Engineer: The target is the bacterial UPF0235 protein THERU_05645: MLIKVKAKPRSKEEYVKRLGEDFYEVAVKEAPEKGRANARIVELLSIYFGVKKDRIKLVAGETSKSKLFQILGEKDQP

The starting minibinder is: MLKKLRRIRKLGRELEKKAIQAGVDPDDFSARMIMDVEPAVLRDPSLVKSIARILVKSSKMEKKLAKNVKDKKLRKQIIKILEELEEIAKELQ

Computed backbone of the complex, before any changes:
């Protein structure tokens, strides 16, 4: 499963906001440098989707606010 | 599939240049992220279809953003690129 994430580093608050079926906005307090924002984004996505962090792979946009993540693993069943 | 992905990357580079000229953040366009996608993703047909779906779904919103570009020539050029990207992405779905 691939999702598009609009990253908002250096934000005052942290959140995951669903913008569409495959689109999310993720705000983090961390700076974008040295992968800091990306690491926190993975943590928030892990909580949001209920999957372990090693199931979340950044596959595009490492240095861009427009990022593509692959979510691997078993989803929670309704 | 490889030829269409190469075309998408070329169009993404052109879109980035035009966005910068227009004073628009190129990160607002989904094609921007295709330029550095991991090669393993491009070898998986199901992931390529997922990328294509994302490009198609983002096109309408991105065209609306482009309509706010004040320079009429750049605005038309950006919209033309977005339409071509959407057309190619639909072929990959």
């Amino acid at each position: 499963m691939l999702i598009k994430v609009k990253a908002k580093p250096r934000s005052k608050e942290e959140y995951v906001k669903r913008l569409g079926e495959d689109f999310y906005e993720v705000a983090v307090k961390e700076a974008p440098e040295k992968g800091r924002a990306n690491a926190r984004i993975v943590e928030l996505l892990s909580i949001y989707f209920g999957v372990k962090k090693d199931r979340i792979k950044l596959v595009a946009g490492e240095t861009s606010k427009s990022k593509l993540f692959q979510i691997l693993g078993e989803k929670d069943q309704p | 599939m490889l030829k269409k992905l190469r075309r998408i990357r070329k169009l993404g580079r052109e879109l980035e240049k035009k966005a910068i000229q227009a004073g628009v953040d190129p990160d607002d366009f989904s094609a921007r992220m295709i330029m550095d996608v991991e090669p393993a993703v491009l070898r998986d047909p199901s992931l390529v279809k997922s990328i294509a779906r994302i490009l198609v779904k983002s096109s309408k919103m991105e065209k609306k953003l482009a309509k706010n570009v004040k320079d009429k020539k750049l605005r038309k050029q950006i919209i033309k690129i977005l339409e071509e990207l959407e057309e190619i992405a639909k072929e990959l779905q």

Analyst: Every structure here, and every gain, loss or neutral effect, is a computational estimate rather than a measurement.

Engineer: What does the first step do, with p.Asp27Glu in a binder loop and p.Ile54Tyr in helix 3?

Analyst: It ranks lower. Glu27 keeps the hydrogen bond to target Ser64 and adds bonding to Ser66. Ile54 lay against target Leu2, Lys4 and Phe23, whereas Tyr54 meets Lys4 and Leu68. Binder Leu47 and Ile51 also lose Leu2, so the ring may disturb this hydrophobic patch, though either substitution could be responsible.

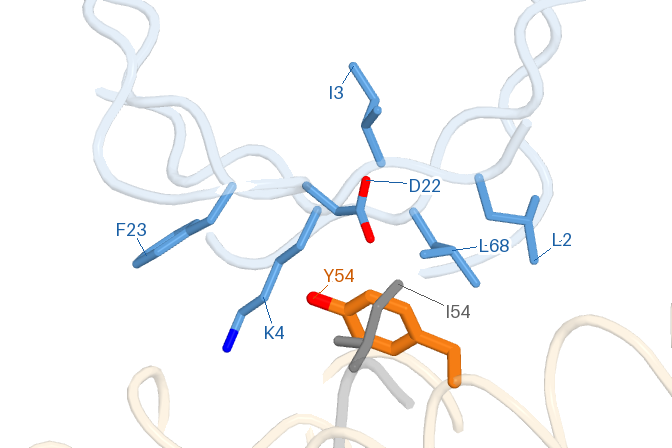
Position 54 in p.Ile54Tyr near target Leu2, Lys4 and Phe23, with the old side chain gray, the new orange and target residues blue. Here and below, any dashes link polar atoms that lie close in one sampled model; the text goes by what most predictions agree on, which may be fewer bonds.

Engineer: And p.Ile54Trp alone?

Analyst: Predicted binding is reduced. Trp54 reaches target Leu2, Lys4, Asp22 and Leu68 but gives up Phe23, and binder Leu47 leaves Leu2. A bulky aromatic seems to fit less well than isoleucine.

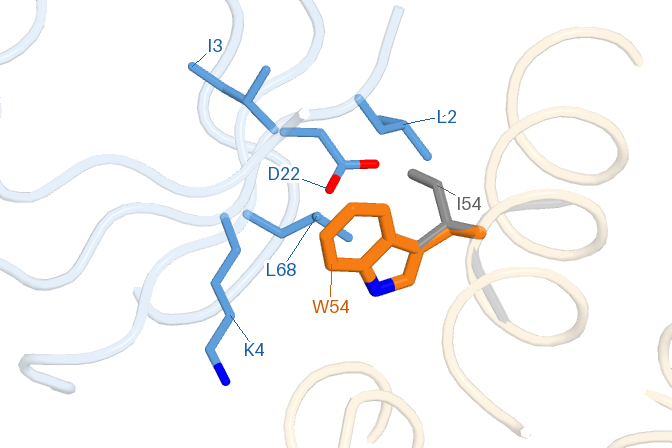
Substitution p.Ile54Trp beside target Leu2, Lys4, Asp22 and Leu68.

Engineer: What about p.Asp36Trp in helix 2 with p.Leu47Trp in helix 3?

Analyst: They rank far lower, and no reliable complex emerges. Asp36 hydrogen-bonded to the backbone of target Gly61, while Leu47 rested on target Leu2 and Gln70. Either large ring might crowd the interface.

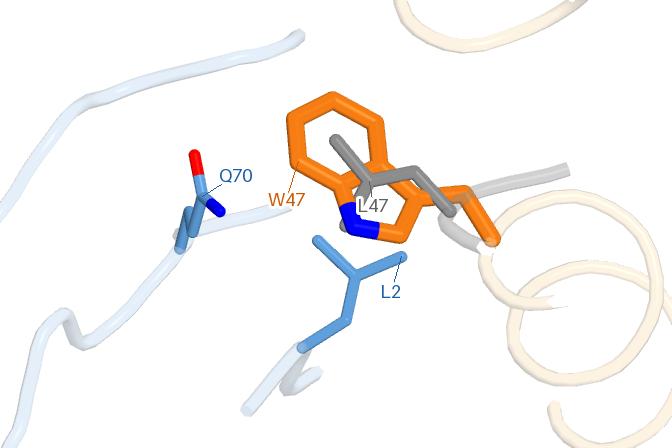
Substitution p.Leu47Trp with target Leu2 and Gln70.

Engineer: How do p.Ile54Leu and p.Glu62Lys, both in helix 3, fare?

Analyst: The calculation strongly disfavors them and cannot place the binder with confidence. Binder Glu62 formed a salt bridge with target Lys4, which a lysine would plausibly repel. Leucine also changes the shape at 54, so the blame cannot be assigned.

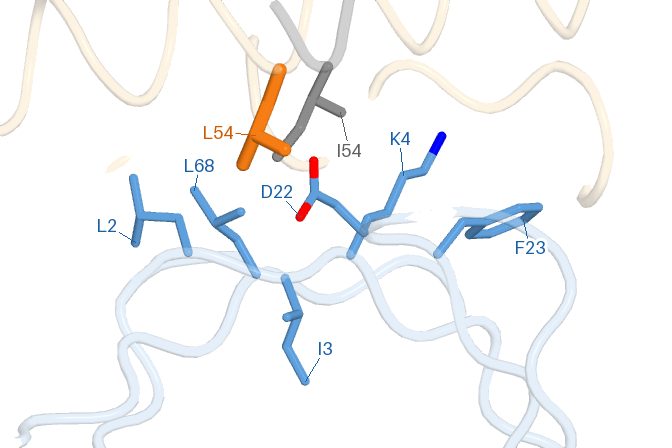
Substitution p.Ile54Leu among target Leu2, Lys4 and Phe23.

Engineer: What happens with p.Lys57Ser on that helix?

Analyst: Predicted binding is essentially unchanged. Lys57 formed salt bridges with target Glu21 and Asp22 and touched Phe23, while serine makes no lasting contact. Those charge pairs may be worth little because water competes for them.

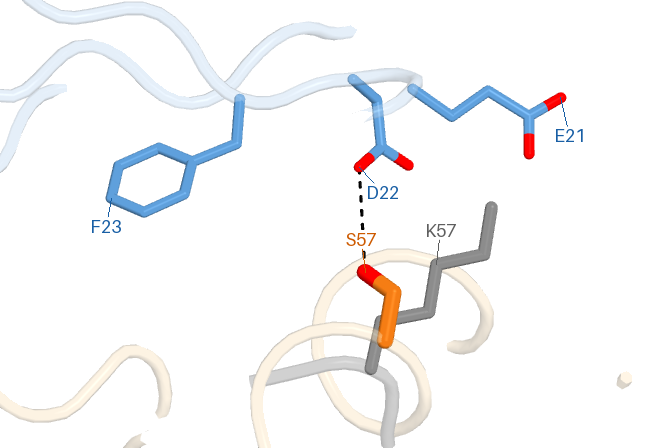
Substitution p.Lys57Ser near target Glu21, Asp22 and Phe23.

Engineer: And p.Asp27Leu together with p.Val37Gln in helix 2?

Analyst: These are predicted to impair binding severely, leaving the pose uncertain. Leucine cannot reproduce Asp27's hydrogen bond to target Ser64, and glutamine puts a polar group where Val37 touched target Ala60. Either mismatch could matter.

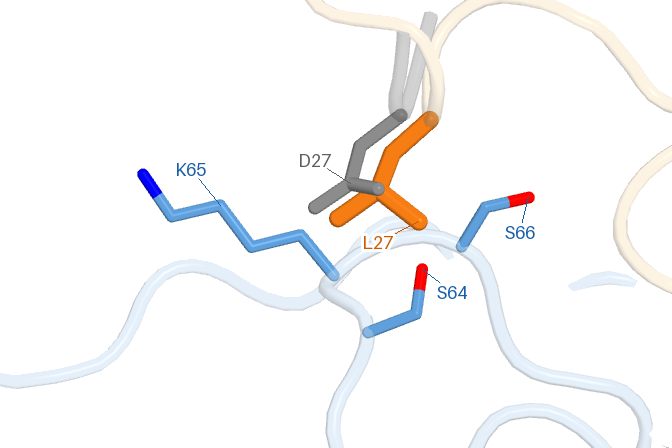
Substitution p.Asp27Leu by target Ser64, Lys65 and Ser66.

Engineer: What does p.Asp27Glu do by itself?

Analyst: It ranks level with the parent sequence. The longer acid still hydrogen-bonds to target Ser64, and now to the Lys65 backbone too. That points to Tyr54 as the likelier problem in the first step.

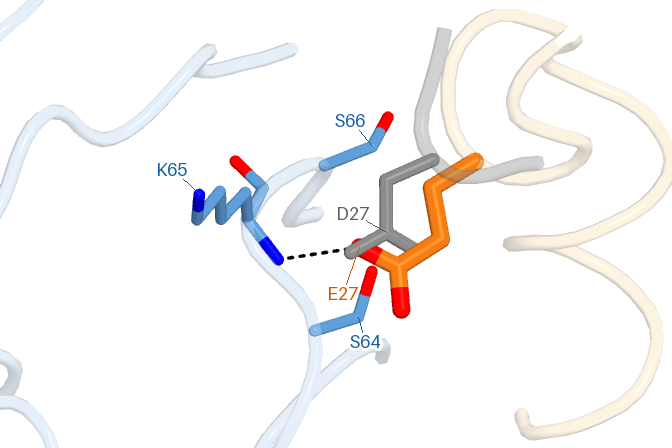
Substitution p.Asp27Glu by target Ser64, Lys65 and Ser66.

Engineer: How about p.Glu38Asp in helix 2?

Analyst: The calculation is indifferent. Both acids lie against target Val59 and bond with it backbone to backbone, which presumably depends little on side-chain length.

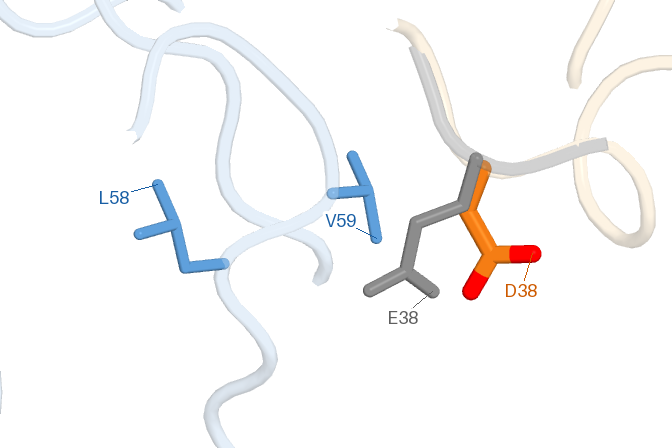
Substitution p.Glu38Asp next to target Leu58 and Val59.

Engineer: And the nearby p.Asp36Thr?

Analyst: Predicted binding stays about the same. Threonine retains the hydrogen bond to the target's Gly61 backbone, suggesting that no charge is needed there.

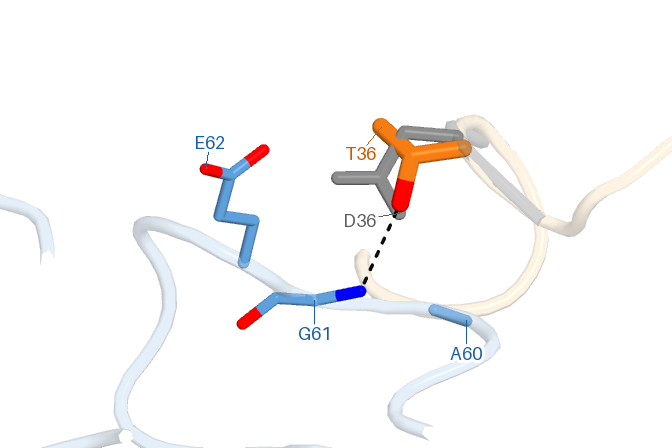
Substitution p.Asp36Thr beside target Ala60, Gly61 and Glu62.

Engineer: What comes of p.Glu38Ile?

Analyst: It is predicted to improve binding, and joins the parent sequence. Yet Ile38 has no persistent target contact, giving up Glu38's hold on Val59. Elsewhere, binder Ser30 gains a hydrogen bond to target Ser66, Met33 reaches Lys67 and Asp36 meets Ala60, while binder Val37, Val41 and Leu47 lose contacts. The benefit may come indirectly, from a reseating of helix 2.

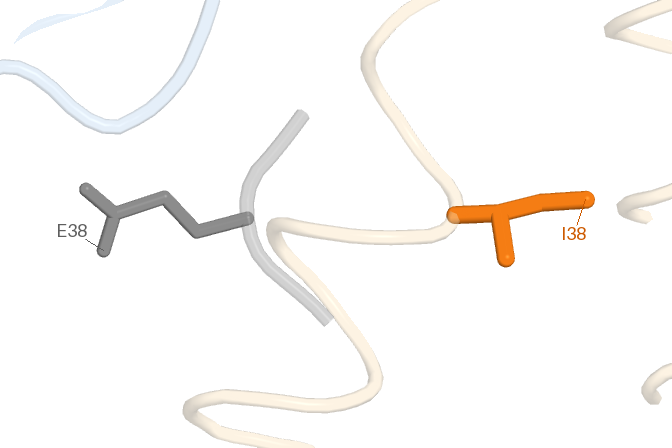
Substitution p.Glu38Ile, with no target residue close enough to draw.

Engineer: On that background, what does p.Met33Ser do in helix 2?

Analyst: It ranks lower. Met33 spread across target Lys4, Ser66, Lys67 and Leu68, whereas serine only grazes Ala60, Gly61 and Ser66. Binder Ser58 also loses its hydrogen bond to Lys4. Methionine's long, nonpolar chain probably fills space that serine leaves empty.

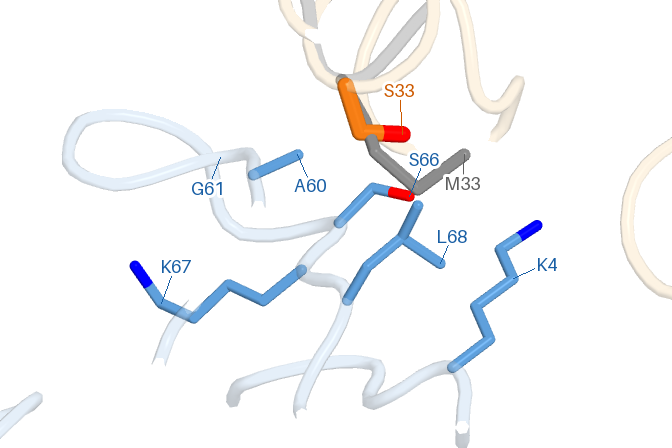
Substitution p.Met33Ser among target Lys4, Ser66, Lys67 and Leu68.

Engineer: What about p.Arg43Asn in helix 2 with p.Ile51Trp in helix 3?

Analyst: Their predicted effect is neutral. Asn43 drops arginine's faint contact with target Val59, and Trp51 merely brushes target Leu2 and Leu68, where isoleucine nestled. Binder Leu47 regains Leu2 and Val37 regains Ala60, which may compensate.

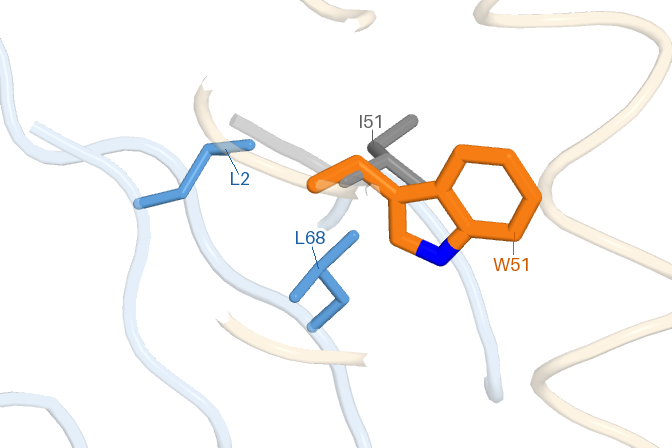
Substitution p.Ile51Trp with target Leu2 and Leu68.

Engineer: And p.Ser58Asp in helix 3?

Analyst: It is disfavored by the calculation. Ser58 hydrogen-bonded to target Lys4 and touched Phe23. Aspartate makes a salt bridge with Lys4 but loses Phe23, and binder Ile54 loses target Ile3. Stripping water from a charge here may cost more than the bridge returns.

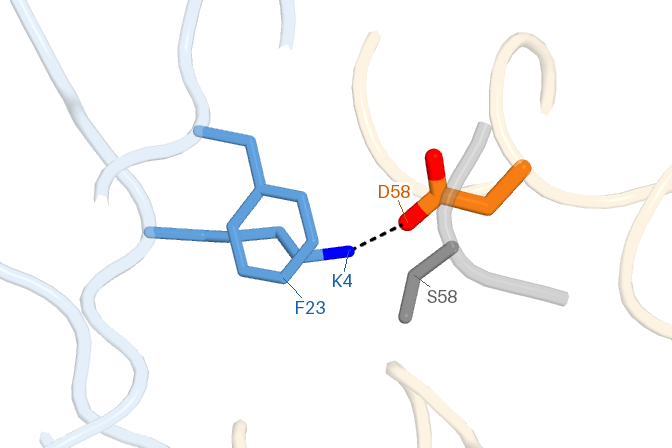
Substitution p.Ser58Asp near target Lys4 and Phe23.

Engineer: How do p.Leu47Val and p.Arg53Ala in that helix do?

Analyst: Predicted binding is sharply reduced, with no dependable pose. In this parent sequence, Leu47 leans on target Val59 and Arg53 only skims target Asp22. Valine is shorter and less suited to helices, making it a suspect, but neither substitution appears alone.

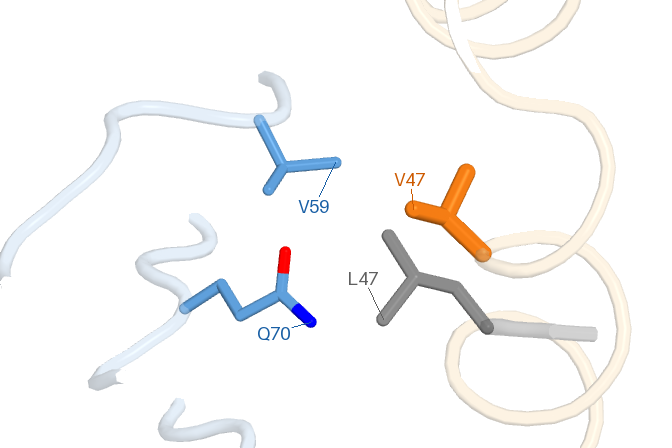
Substitution p.Leu47Val near target Val59 and Gln70.

Engineer: What of p.Asp36Glu with p.Lys57Glu?

Analyst: The ranking hardly moves. Glu36 keeps the bond to the target's Gly61 backbone but leaves Ala60. Glu57 still touches target Phe23, without the salt bridges to Glu21 and Asp22, which again look dispensable.

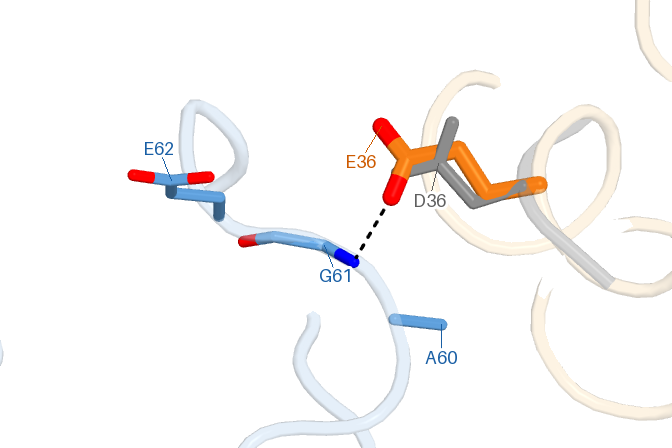
Substitution p.Asp36Glu beside target Ala60, Gly61 and Glu62.

Engineer: And p.Pro39Ala in helix 2 with p.Ser59Leu in helix 3?

Analyst: The pair ranks higher and is kept. Neither position steadily touches the target before or after, and binder Ile54 gaining target Asp22 hardly explains the result. Both new residues favor helices, so they may stabilize the binder, but their contributions cannot be separated.

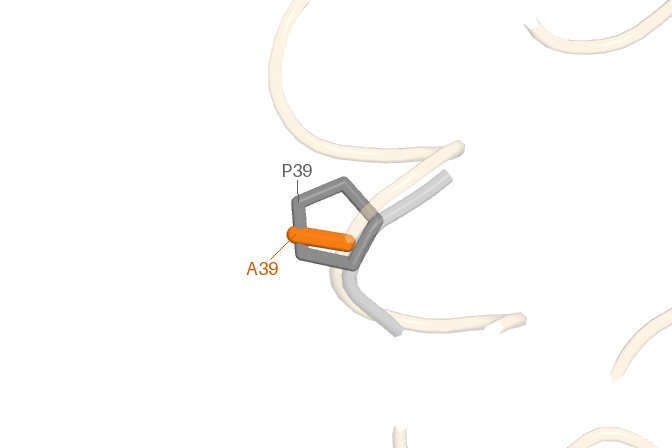
Substitution p.Pro39Ala, with no target residue close enough to draw.

Engineer: Which design ranks highest overall?

Analyst: The one carrying p.Glu38Ile, p.Pro39Ala and p.Ser59Leu. It ranks far above the start, with a confidently predicted interface: MLKKLRRIRKLGRELEKKAIQAGVDPDDFSARMIMDVIAAVLRDPSLVKSIARILVKSLKMEKKLAKNVKDKKLRKQIIKILEELEEIAKELQ

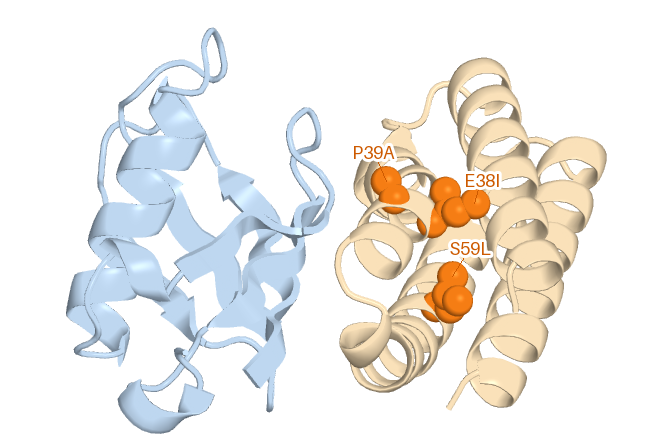
The final complex, with the target pale blue, the binder pale orange and side chains that differ from the start as orange spheres.

Engineer: What does this target want from a binder?

Analyst: The predictions favor nonpolar cover for its strands: binder Met33 across target Lys4, Lys67 and Leu68, Ile54 over Leu2 and Leu68 with Ile51 alongside, and Leu47 against Val59. Around these, they favor hydrogen-bonding side chains: an acid at 27 for target Ser64 and Lys65, and aspartate, threonine or glutamate at 36 for the Gly61 backbone. Target Lys4 is served by binder Ser30, Ser58 and Glu62. The charge at binder position 57 appears optional.

They disfavor aromatics at 54, serine at 33 and aspartate at 58. Replacing Leu47, reversing the charge at 62, putting tryptophan at 36 and losing polarity at 27 or adding it at 37 look risky, though the evidence comes only from paired substitutions. The retained substitutions all lack steady target contacts, so the predictions also reward attention to the helices that support the interface.